# Designing a minibinder against Salmonella typhi YtgA

The site on YtgA, an uncharacterized protein from Salmonella typhi, poses a problem of mixed chemistry. Its strands place methionines and other nonpolar side chains among serines, threonines and asparagines, so a binder has to cover greasy surface without leaving buried polar groups unpaired.

Target sequence, possibly one domain of the protein: MKRLLSAIVFPAMFISISNVYALDIQPGEWKMENIEMRTINPDTKEVLMDEKNSGIATLMCYTPKMSEDSKKMVKGFSTSAGGCTTTFVESTDTKLINETVCNNPDVKSHSIVETTKISDTEFAMTMKSDVDAGGNKTTSINKIKQTFVGKTCSEASKGVKQ

Starting design, a 75-residue minibinder with three helices: DKKKKDEKLAVVINFIVDRFDQIDSFLGGASDKQVENPRKLIKKVKKKFEEDDDDEDPFVLLKKYNKELVEVVFQ

Backbone model:
């Protein structure tokens, strides 16, 4: 390493460039379970809903394609669709923070979602959102637990009508 | 009461937005269809609230629309 410290082919430099990580999510069926859900009127501070361990759960089929696509979600990545823009403020192998802003005629919203890897089979998600539905404003604070169910997706998790 | 009905509707809409944004965190860029479909559900819910004097607990409504959201997003 004496004369070629500026050499492009140094393995340590190449490895350093490849140290940009995104959250690694195993393909398969995941369960998103609401642990806490609190919704308030932001103007009056009135609590409109406050539920803990509600039993509300969503099954999601996370495909190999989705897992491959998620690796593009590095810090600073931004994408837009349907009047919504999502920006990834933080992205490491253990944490994802994304901000979504939607400005549609029917609904305006702003959300911040933080996802933390607990293990290969468990994520913790916290979220704050502000929503304006035709002048009716709400703010919500959520805690979600995501657990790996298995490698095989059920029909329900694929969005097949039951 | 119109005020309570509007607040209930806003809670349900907030839930639909929240659940979609939570799912979107893992999608690596939602398609226009994936964003448009939850918006169609929101419009459906608004129309239903205008037509019905439904006194159901907002929590019961959230469970109902959580099922419809999954069907909409993943089709």
């Amino acid at each position: 390493m004496k004369r070629l410290l500026s050499a492009i082919v140094f393995p340590a430099m190449f490895i350093s460039i490849s140290n940009v990580y995104a959250l690694d999510i195993q393909p398969g069926e995941w369960k998103m379970e609401n642990i806490e859900m609190r919704t308030i009127n932001p103007d009056t501070k009135e609590v409109l809903m406050d539920e803990k361990n509600s039993g509300i759960a969503t099954l999601m089929c996370y495909t190999p394609k989705m897992s491959e696509d998620s690796k593009k979600m590095v810090k600073g990545f931004s994408t837009s669709a349907g009047g919504c823009t999502t920006t990834f403020v933080e992205s490491t192998d253990t944490k994802l923070i994304n901000e979504t802003v939607c400005n549609n005629p029917d609904v305006k919203s702003h959300s911040i979602v933080e996802t933390t890897k607990i293990s290969d089979t468990e994520f913790a998600m916290t979220m704050k959102s502000d929503v304006d539905a035709g002048g009716n404003k709400t703010t919500s604070i959520n805690k979600i637990k995501q657990t790996f169910v298995g490698k095989t997706c059920s029909e329900a998790s694929k969005g097949v009508k039951q | 009461d119109k005020k309570k009905k509007d607040e209930k509707l806003a809670v349900v809409i907030n839930f639909i937005v929240d659940r979609f944004d939570q799912i979107d965190s893992f999608l690596g860029g939602a398609s226009d269809k994936q964003v448009e479909n939850p918006r169609k559900l929101i419009k459906k819910v608004k129309k239903k609230f205008e037509e019905d004097d439904d006194d159901e607990d907002p929590f019961v409504l959230l469970k109902k629309y959580n099922k419809e959201l999954v069907e909409v997003v993943f089709q």

All structures and changes in binding described here are predictions, not measurements. Each variant is made from the baseline, the best design so far, and compared with it. Substituted residues belong to the binder, and the partners they touch belong to the target.

## 1. A10G, N14Q, V35T

In helix 1, A10 grazes target N136 and T138, and N14 hydrogen-bonds to S129, T138 and S140. In helix 2, V35 rests on target A81 and G82.

Predicted binding is unchanged, and the baseline stays. Q14 adds contact with target T39 and bonds to the backbone of S129 and T139, while T35 loses G82. Glycine's poor helix propensity may offset any gain.

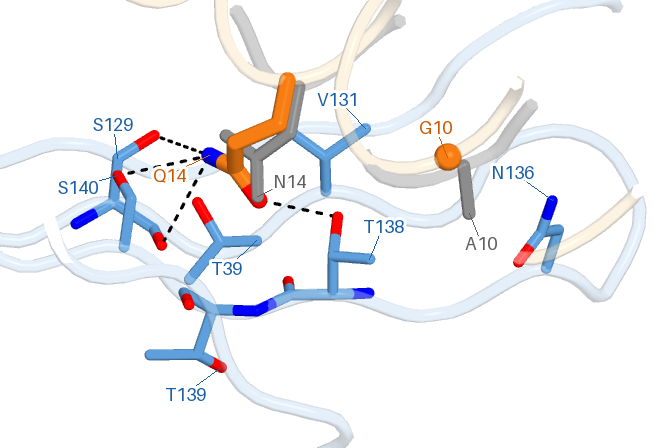
N14Q and A10G near target S129, N136, T138 and S140, with old side chains gray, new ones orange and target residues blue. Throughout, dashed lines are the polar contacts of just the one model drawn; the text follows the consensus of the predictions, so the two can differ.

## 2. D18W, G28K

D18, in helix 1, touches target M127 and hydrogen-bonds to S129, S140 and N142. Loop residue G28 brushes the target around M73.

The variant is a poorer predicted binder and is dropped. W18 reaches target M37 and I144 but forfeits the hydrogen bonds, and K28 meets M73 and F88. Covering a polar cluster with a bulky ring is a plausible cause, though it is not isolated.

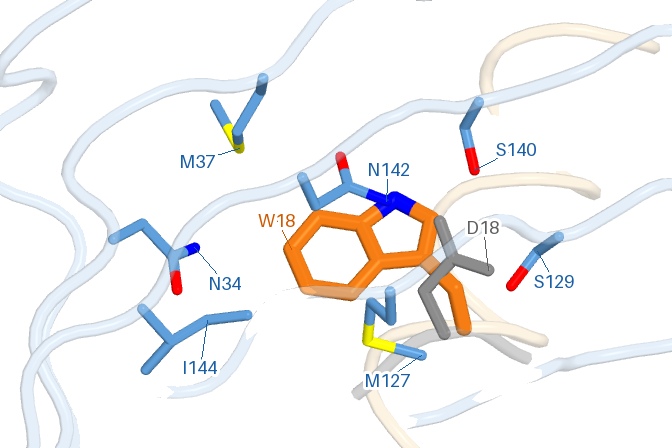
D18W among target M37, M127, S129, S140 and N142.

## 3. I42V, Q75D

I42, in helix 2, lies against target V107, and the terminal Q75 bonds to the backbone of G159.

The pair is predicted to be harmless but is not kept. V42 still reaches V107, whereas D75 has no lasting partner, suggesting that the terminal bond matters little.

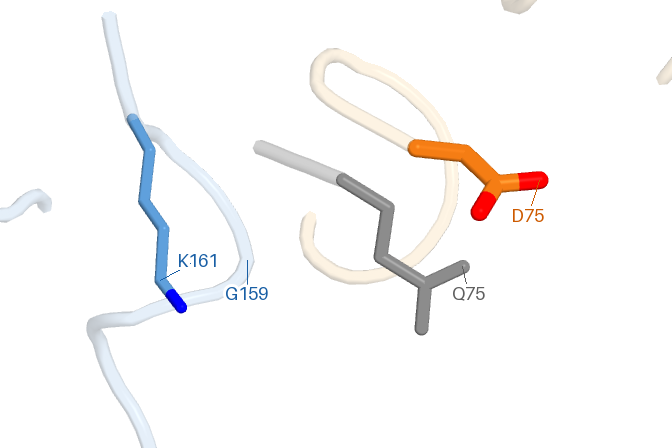
Q75D beside target G159 and K161.

## 4. D18N, Q22L

D18 bonds to target S129, S140 and N142. One turn along, Q22 sits among target M125, M127 and I144.

The modelled interaction holds steady, and so does the baseline. N18 keeps its bond only to S140, while L22 adds target M32. A better nonpolar fit may balance the lost bonds.

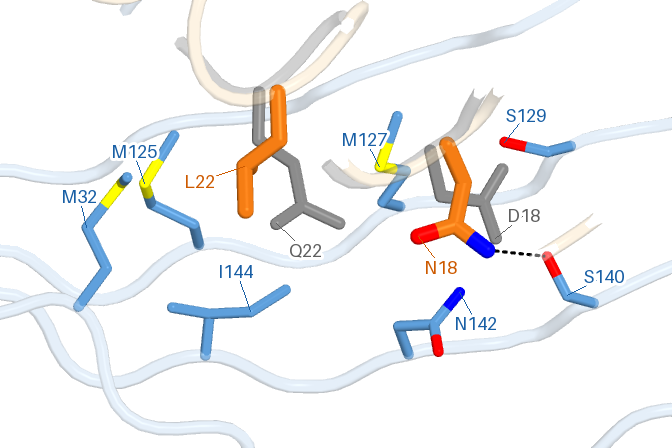
Q22L and D18N with target M32, M125, M127, S140 and I144.

## 5. D32E, R39F, F59L

D32 and R39, in helix 2, bond to the backbone of target G82, and R39 also touches N104. F59, in helix 3, covers target E51, S54 and I56.

Predicted binding is improved, and all three substitutions enter the baseline. F39 lies across target C84, C102, N104 and V107, E32 touches A81, and L59 retains E51 and I56. The ring probably suits this largely nonpolar patch better than a charged arginine, although the gain belongs to the set.

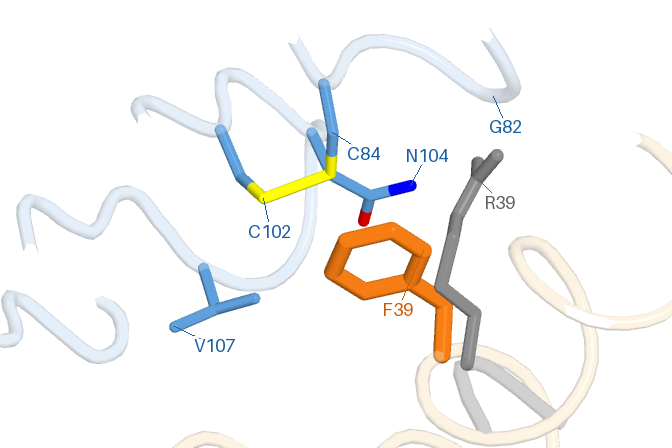
R39F with target G82, C84, C102, N104 and V107.

## 6. N14Q, R19T, L69F

N14 bonds to target S129, T138 and S140. R19, also in helix 1, touches target M32 and bonds to N34 and T58. L69, in helix 3, has no stable partner.

This variant is predicted to bind more weakly and is discarded. Q14 again adds backbone bonds, but neither T19 nor F69 engages the target. Binder V35 and K46 also lose contacts, and binder K33 nears the like-charged target K161. These changes may combine with the loss of arginine to produce the penalty.

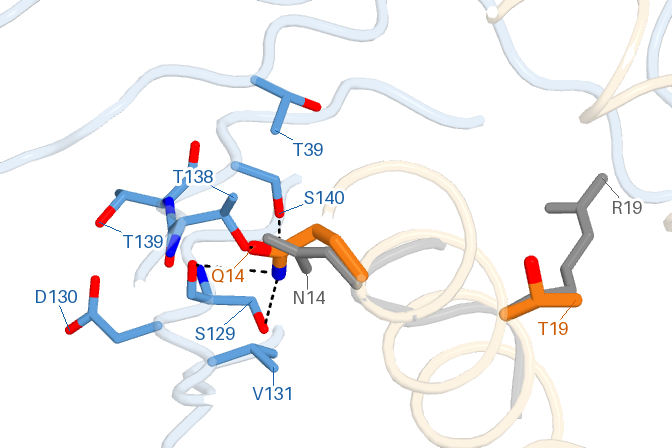
N14Q and R19T, with target S129, V131, T138 and S140.

## 7. N14Q, N66H

N14 bonds to the same hydroxyl cluster. N66, in helix 3, touches target I56 and bonds to T58 and the backbone of A57.

Predicted binding stays level, so neither is adopted. Q14 extends its network, while H66 rests on I56, A57 and T58 without hydrogen bonds. Binder R19 also loses its bond to T58, so gains and losses may cancel.

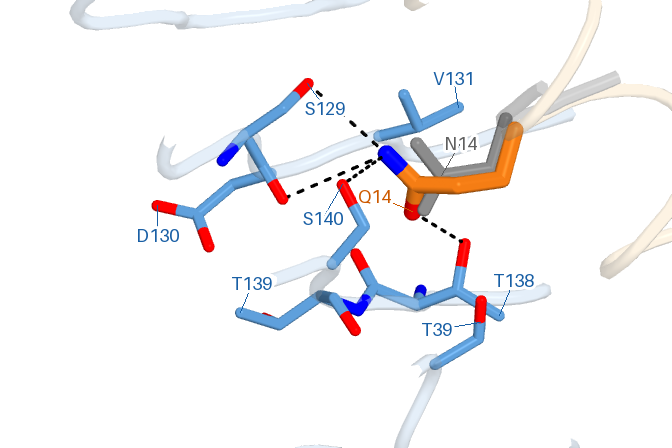
N14Q among target T39, S129, T138, T139 and S140.

## 8. Q22L, L62V

Q22 contacts target M32, M125, M127 and I144. L62, in helix 3, spans target M37, M49 and I56.

The modelled interaction gets weaker, and the baseline stands. L22 keeps the same partners, but the shorter V62 reaches only M49, and binder V35 loses target A81 and C84. Looser packing in this combination may be responsible, but neither substitution is isolated.

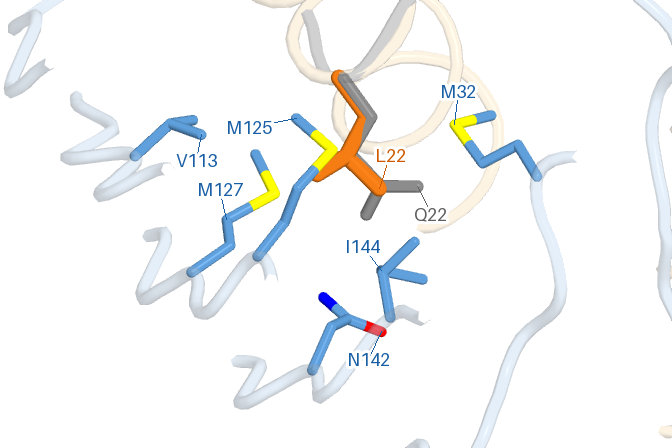
Q22L among target M32, M125, M127 and I144.

## 9. S31W, E36Y, V70K

Loop residue S31 skims target K161, E36 in helix 2 skims G82, and V70 in helix 3 touches T58.

Predicted binding is unchanged, and the set is left behind. W31 meets target V160, Y36 covers A81 and C84, and K70 forms a backbone bond with V160. Binder F15, V17 and L27 lose nonpolar contacts, perhaps offsetting these gains.

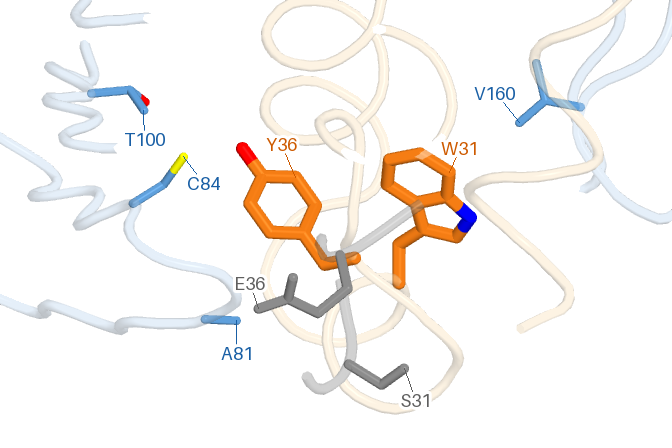
E36Y and S31W near target A81, C84 and V160, with the old binder laid onto the new pose.

## 10. D21L, I23M, L62V

In helix 1, D21 touches target T100 and M127 and bonds to S111, while I23 contacts M32, T58 and M60. L62 spans target M37, M49 and I56.

The variant is an equivalent predicted binder and is not retained. L21 keeps T100 and M127 without the bond, M23 loses M32, and V62 again reaches only M49. Shortening position 62 is thus tolerated in some combinations, for reasons the contacts do not reveal.

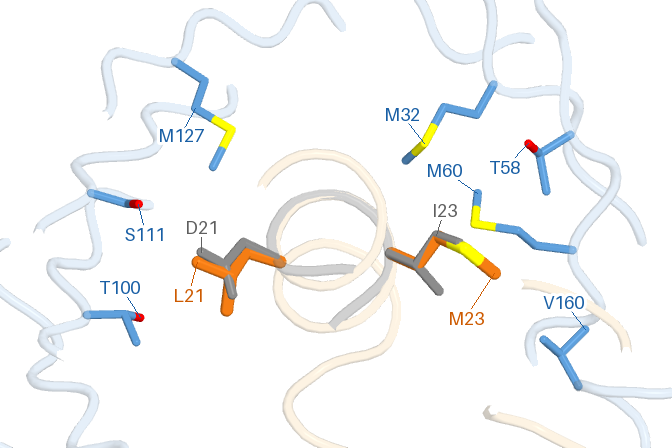
I23M and D21L with target T58, M60, T100, S111 and M127.

## 11. D21T, V70Y

D21 bonds to target S111 beside T100 and M127, and V70 touches T58.

No change in binding is predicted, leaving the baseline in place. T21 keeps T100 and M127, again suggesting that the S111 bond is dispensable. Y70 bonds to the backbone of target L59, C61 and S157, but binder V17 and V35 lose contacts, which may cancel the benefit.

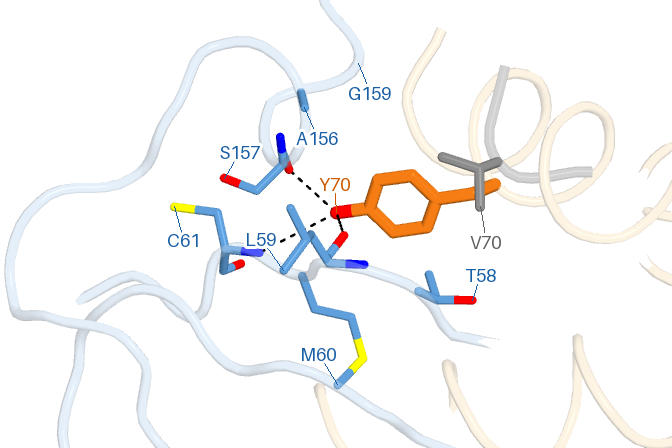
V70Y beside target T58, L59, M60, C61 and S157.

## 12. E7Y, Q34W

E7, in helix 1, touches target L48 near the like-charged E46. Q34, in helix 2, grazes target V160 and K161.

These substitutions are predicted to be harmless and are not carried forward. Y7 keeps L48 and removes the repulsion, while W34 only brushes target Q162. Water may already screen those charges.

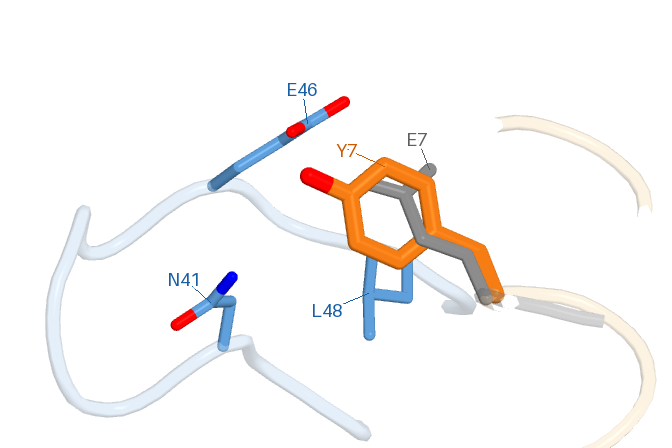
E7Y near target N41, E46 and L48.

## 13. P38M, N66H

P38, in helix 2, has no lasting target contact. N66 touches target I56 and bonds to A57 and T58.

The variant is predicted to bind slightly more tightly and becomes the baseline. M38 just reaches target C84, and this time H66 bonds to T58. Since N66H brought no net gain in variant 7, removing a proline from the helix may be what helps.

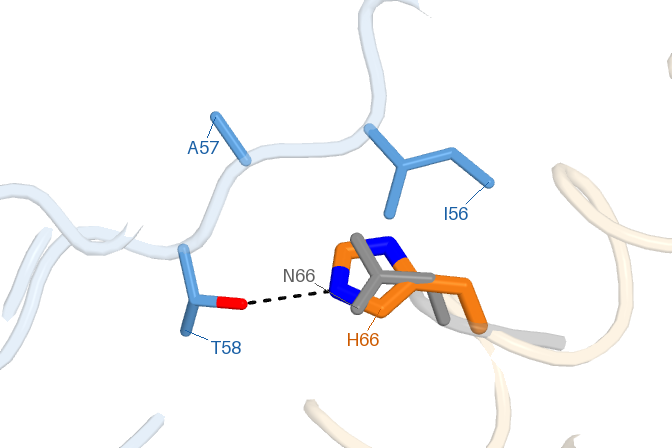
N66H with target I56, A57 and T58.

## 14. N14Q, K46M

N14 bonds to target S129, T138 and S140. K46, in helix 2, forms a salt bridge with target D106.

The modelled interaction gets slightly stronger, and both substitutions join the baseline. Q14 keeps those bonds and adds target T39 and the backbone of S129. M46 trades the salt bridge for packing that spans D106 and A133. Binder R19 also regains bonds to target N34 and T58. Earlier N14Q variants showed no gain, so any benefit from glutamine probably depends on context.

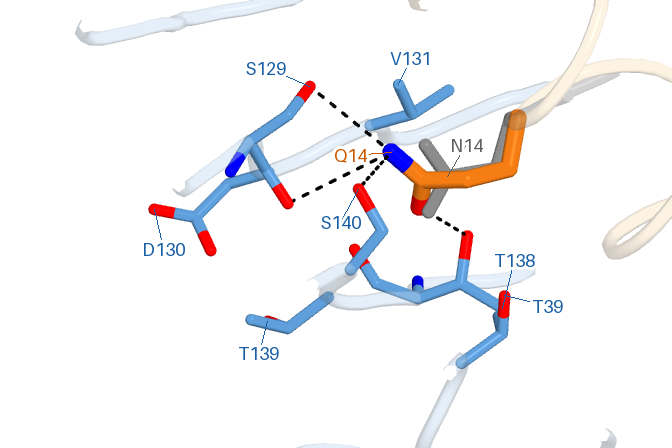
N14Q with target T39, S129, V131, T138 and S140.

## 15. K3Y, D21S, S25M

Along helix 1, K3 grazes target E46, D21 engages T100, S111 and M127, and S25 bonds to N98 and touches V113.

Predicted binding is reduced, and the variant is set aside. Y3 gains target L48, but S21 makes only faint contact, and M25 exchanges its former partners for T115. Too little side chain at 21, or too much at 25, could explain the loss.

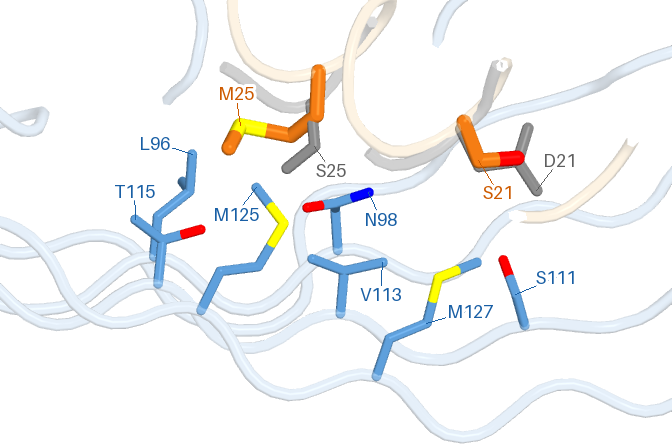
S25M and D21S with target N98, S111, V113, T115 and M127.

## 16. E32W, K43N, H66V

E32 lightly contacts target A81 and G82, and K43, in helix 2, forms a salt bridge with D106. H66 touches target I56 and bonds to T58.

The combination is predicted to be harmful and is dropped. W32 settles against A81 and G82, N43 offers D106 only a neutral hydrogen bond, and V66 loses T58 entirely. Binder F39 also slips from target C102. Any of these losses may contribute.

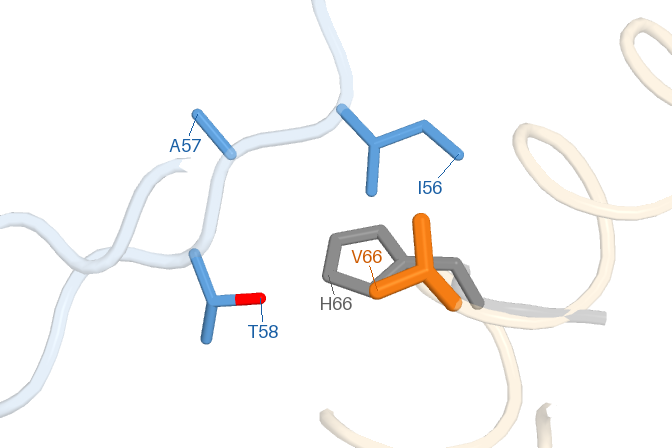
H66V beside target I56, A57 and T58.

## 17. D6N, S25A

D6, in helix 1, skims target N136. S25 bonds to target N98 and touches V113.

Predicted binding is unchanged, as is the baseline. N6 remains peripheral, and A25 keeps V113 without the bond. Small size may matter more than a hydroxyl at 25.

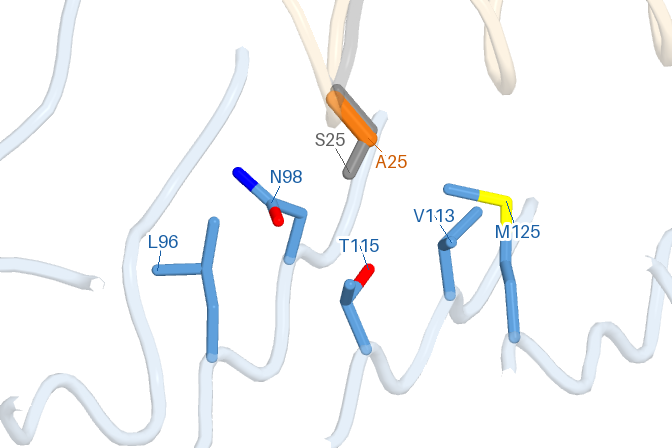
S25A near target N98, V113 and T115.

## 18. R19T, M46I, V70I

R19 bonds to target N34, T58 and the backbone of M32. M46 touches target D106 and A133, and V70 now touches V160.

The modelled interaction is about as strong as before, and the baseline remains. T19 disengages, I46 keeps only D106, and I70 makes glancing contacts. New backbone bonds from binder F74 and Q75 to target K161 and G159 may compensate, or arginine may matter less than its contacts suggest.

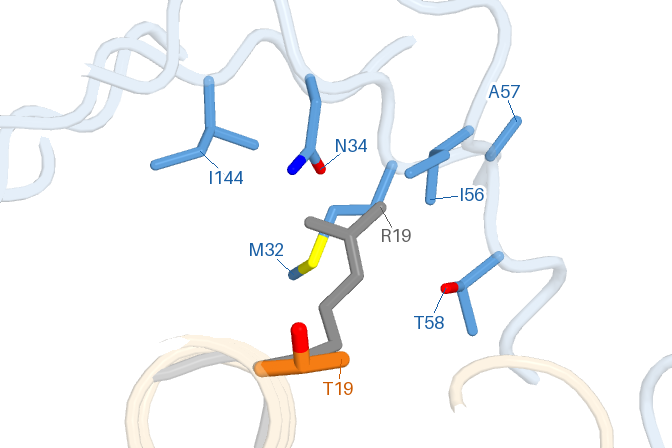
R19T with target M32, N34 and T58.

## The resulting design and what the target favors

Variant 14 is the best design overall and a far better predicted binder than the start. It carries N14Q, D32E, P38M, R39F, K46M, F59L and N66H, and its interface is modelled with confidence.

Final sequence: DKKKKDEKLAVVIQFIVDRFDQIDSFLGGASEKQVENMFKLIKKVMKKFEEDDDDEDPLVLLKKYHKELVEVVFQ

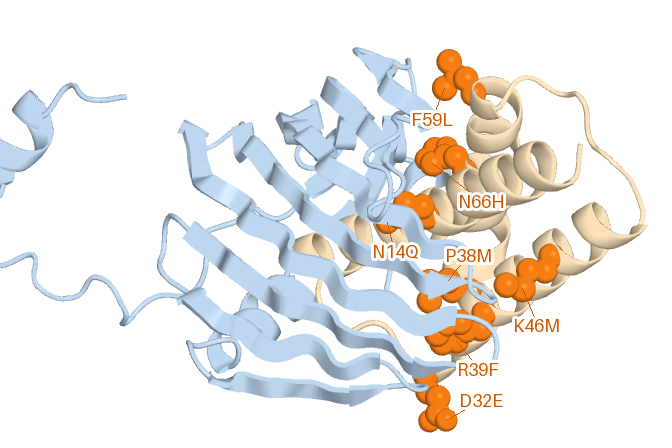
The final complex, with the target pale blue, the binder pale orange and side chains that differ from the start as orange spheres.

The predictions favor a first helix that matches the target's mixed chemistry. Binder Q14 and D18 supply hydrogen bonds to the cluster of target S129, T138, S140 and N142. Binder V11, F15, I23, F26 and L27 cover methionine-rich surface, though of these only I23 is varied. Position 21 appears to need enough bulk to reach target T100 and M127, while position 25 seems best kept small.

In helix 2, the favored designs put phenylalanine at 39 against target C84 and C102, methionine at 38 and 46, and lysine at 43 opposite target D106. In helix 3, they keep leucine at 62 against target M37 and M49, with a polar side chain at 66 that reaches target T58. These preferences are inferred from substitutions made in groups.

The predictions caution against a bulky ring at 18, shrinking 21 while enlarging 25, and giving up the polar contacts of 43 and 66 together. Variants with new aromatic residues at the edges gain contacts without improving predicted binding, so matching the chemistry of each patch looks more useful than simply touching more of the target.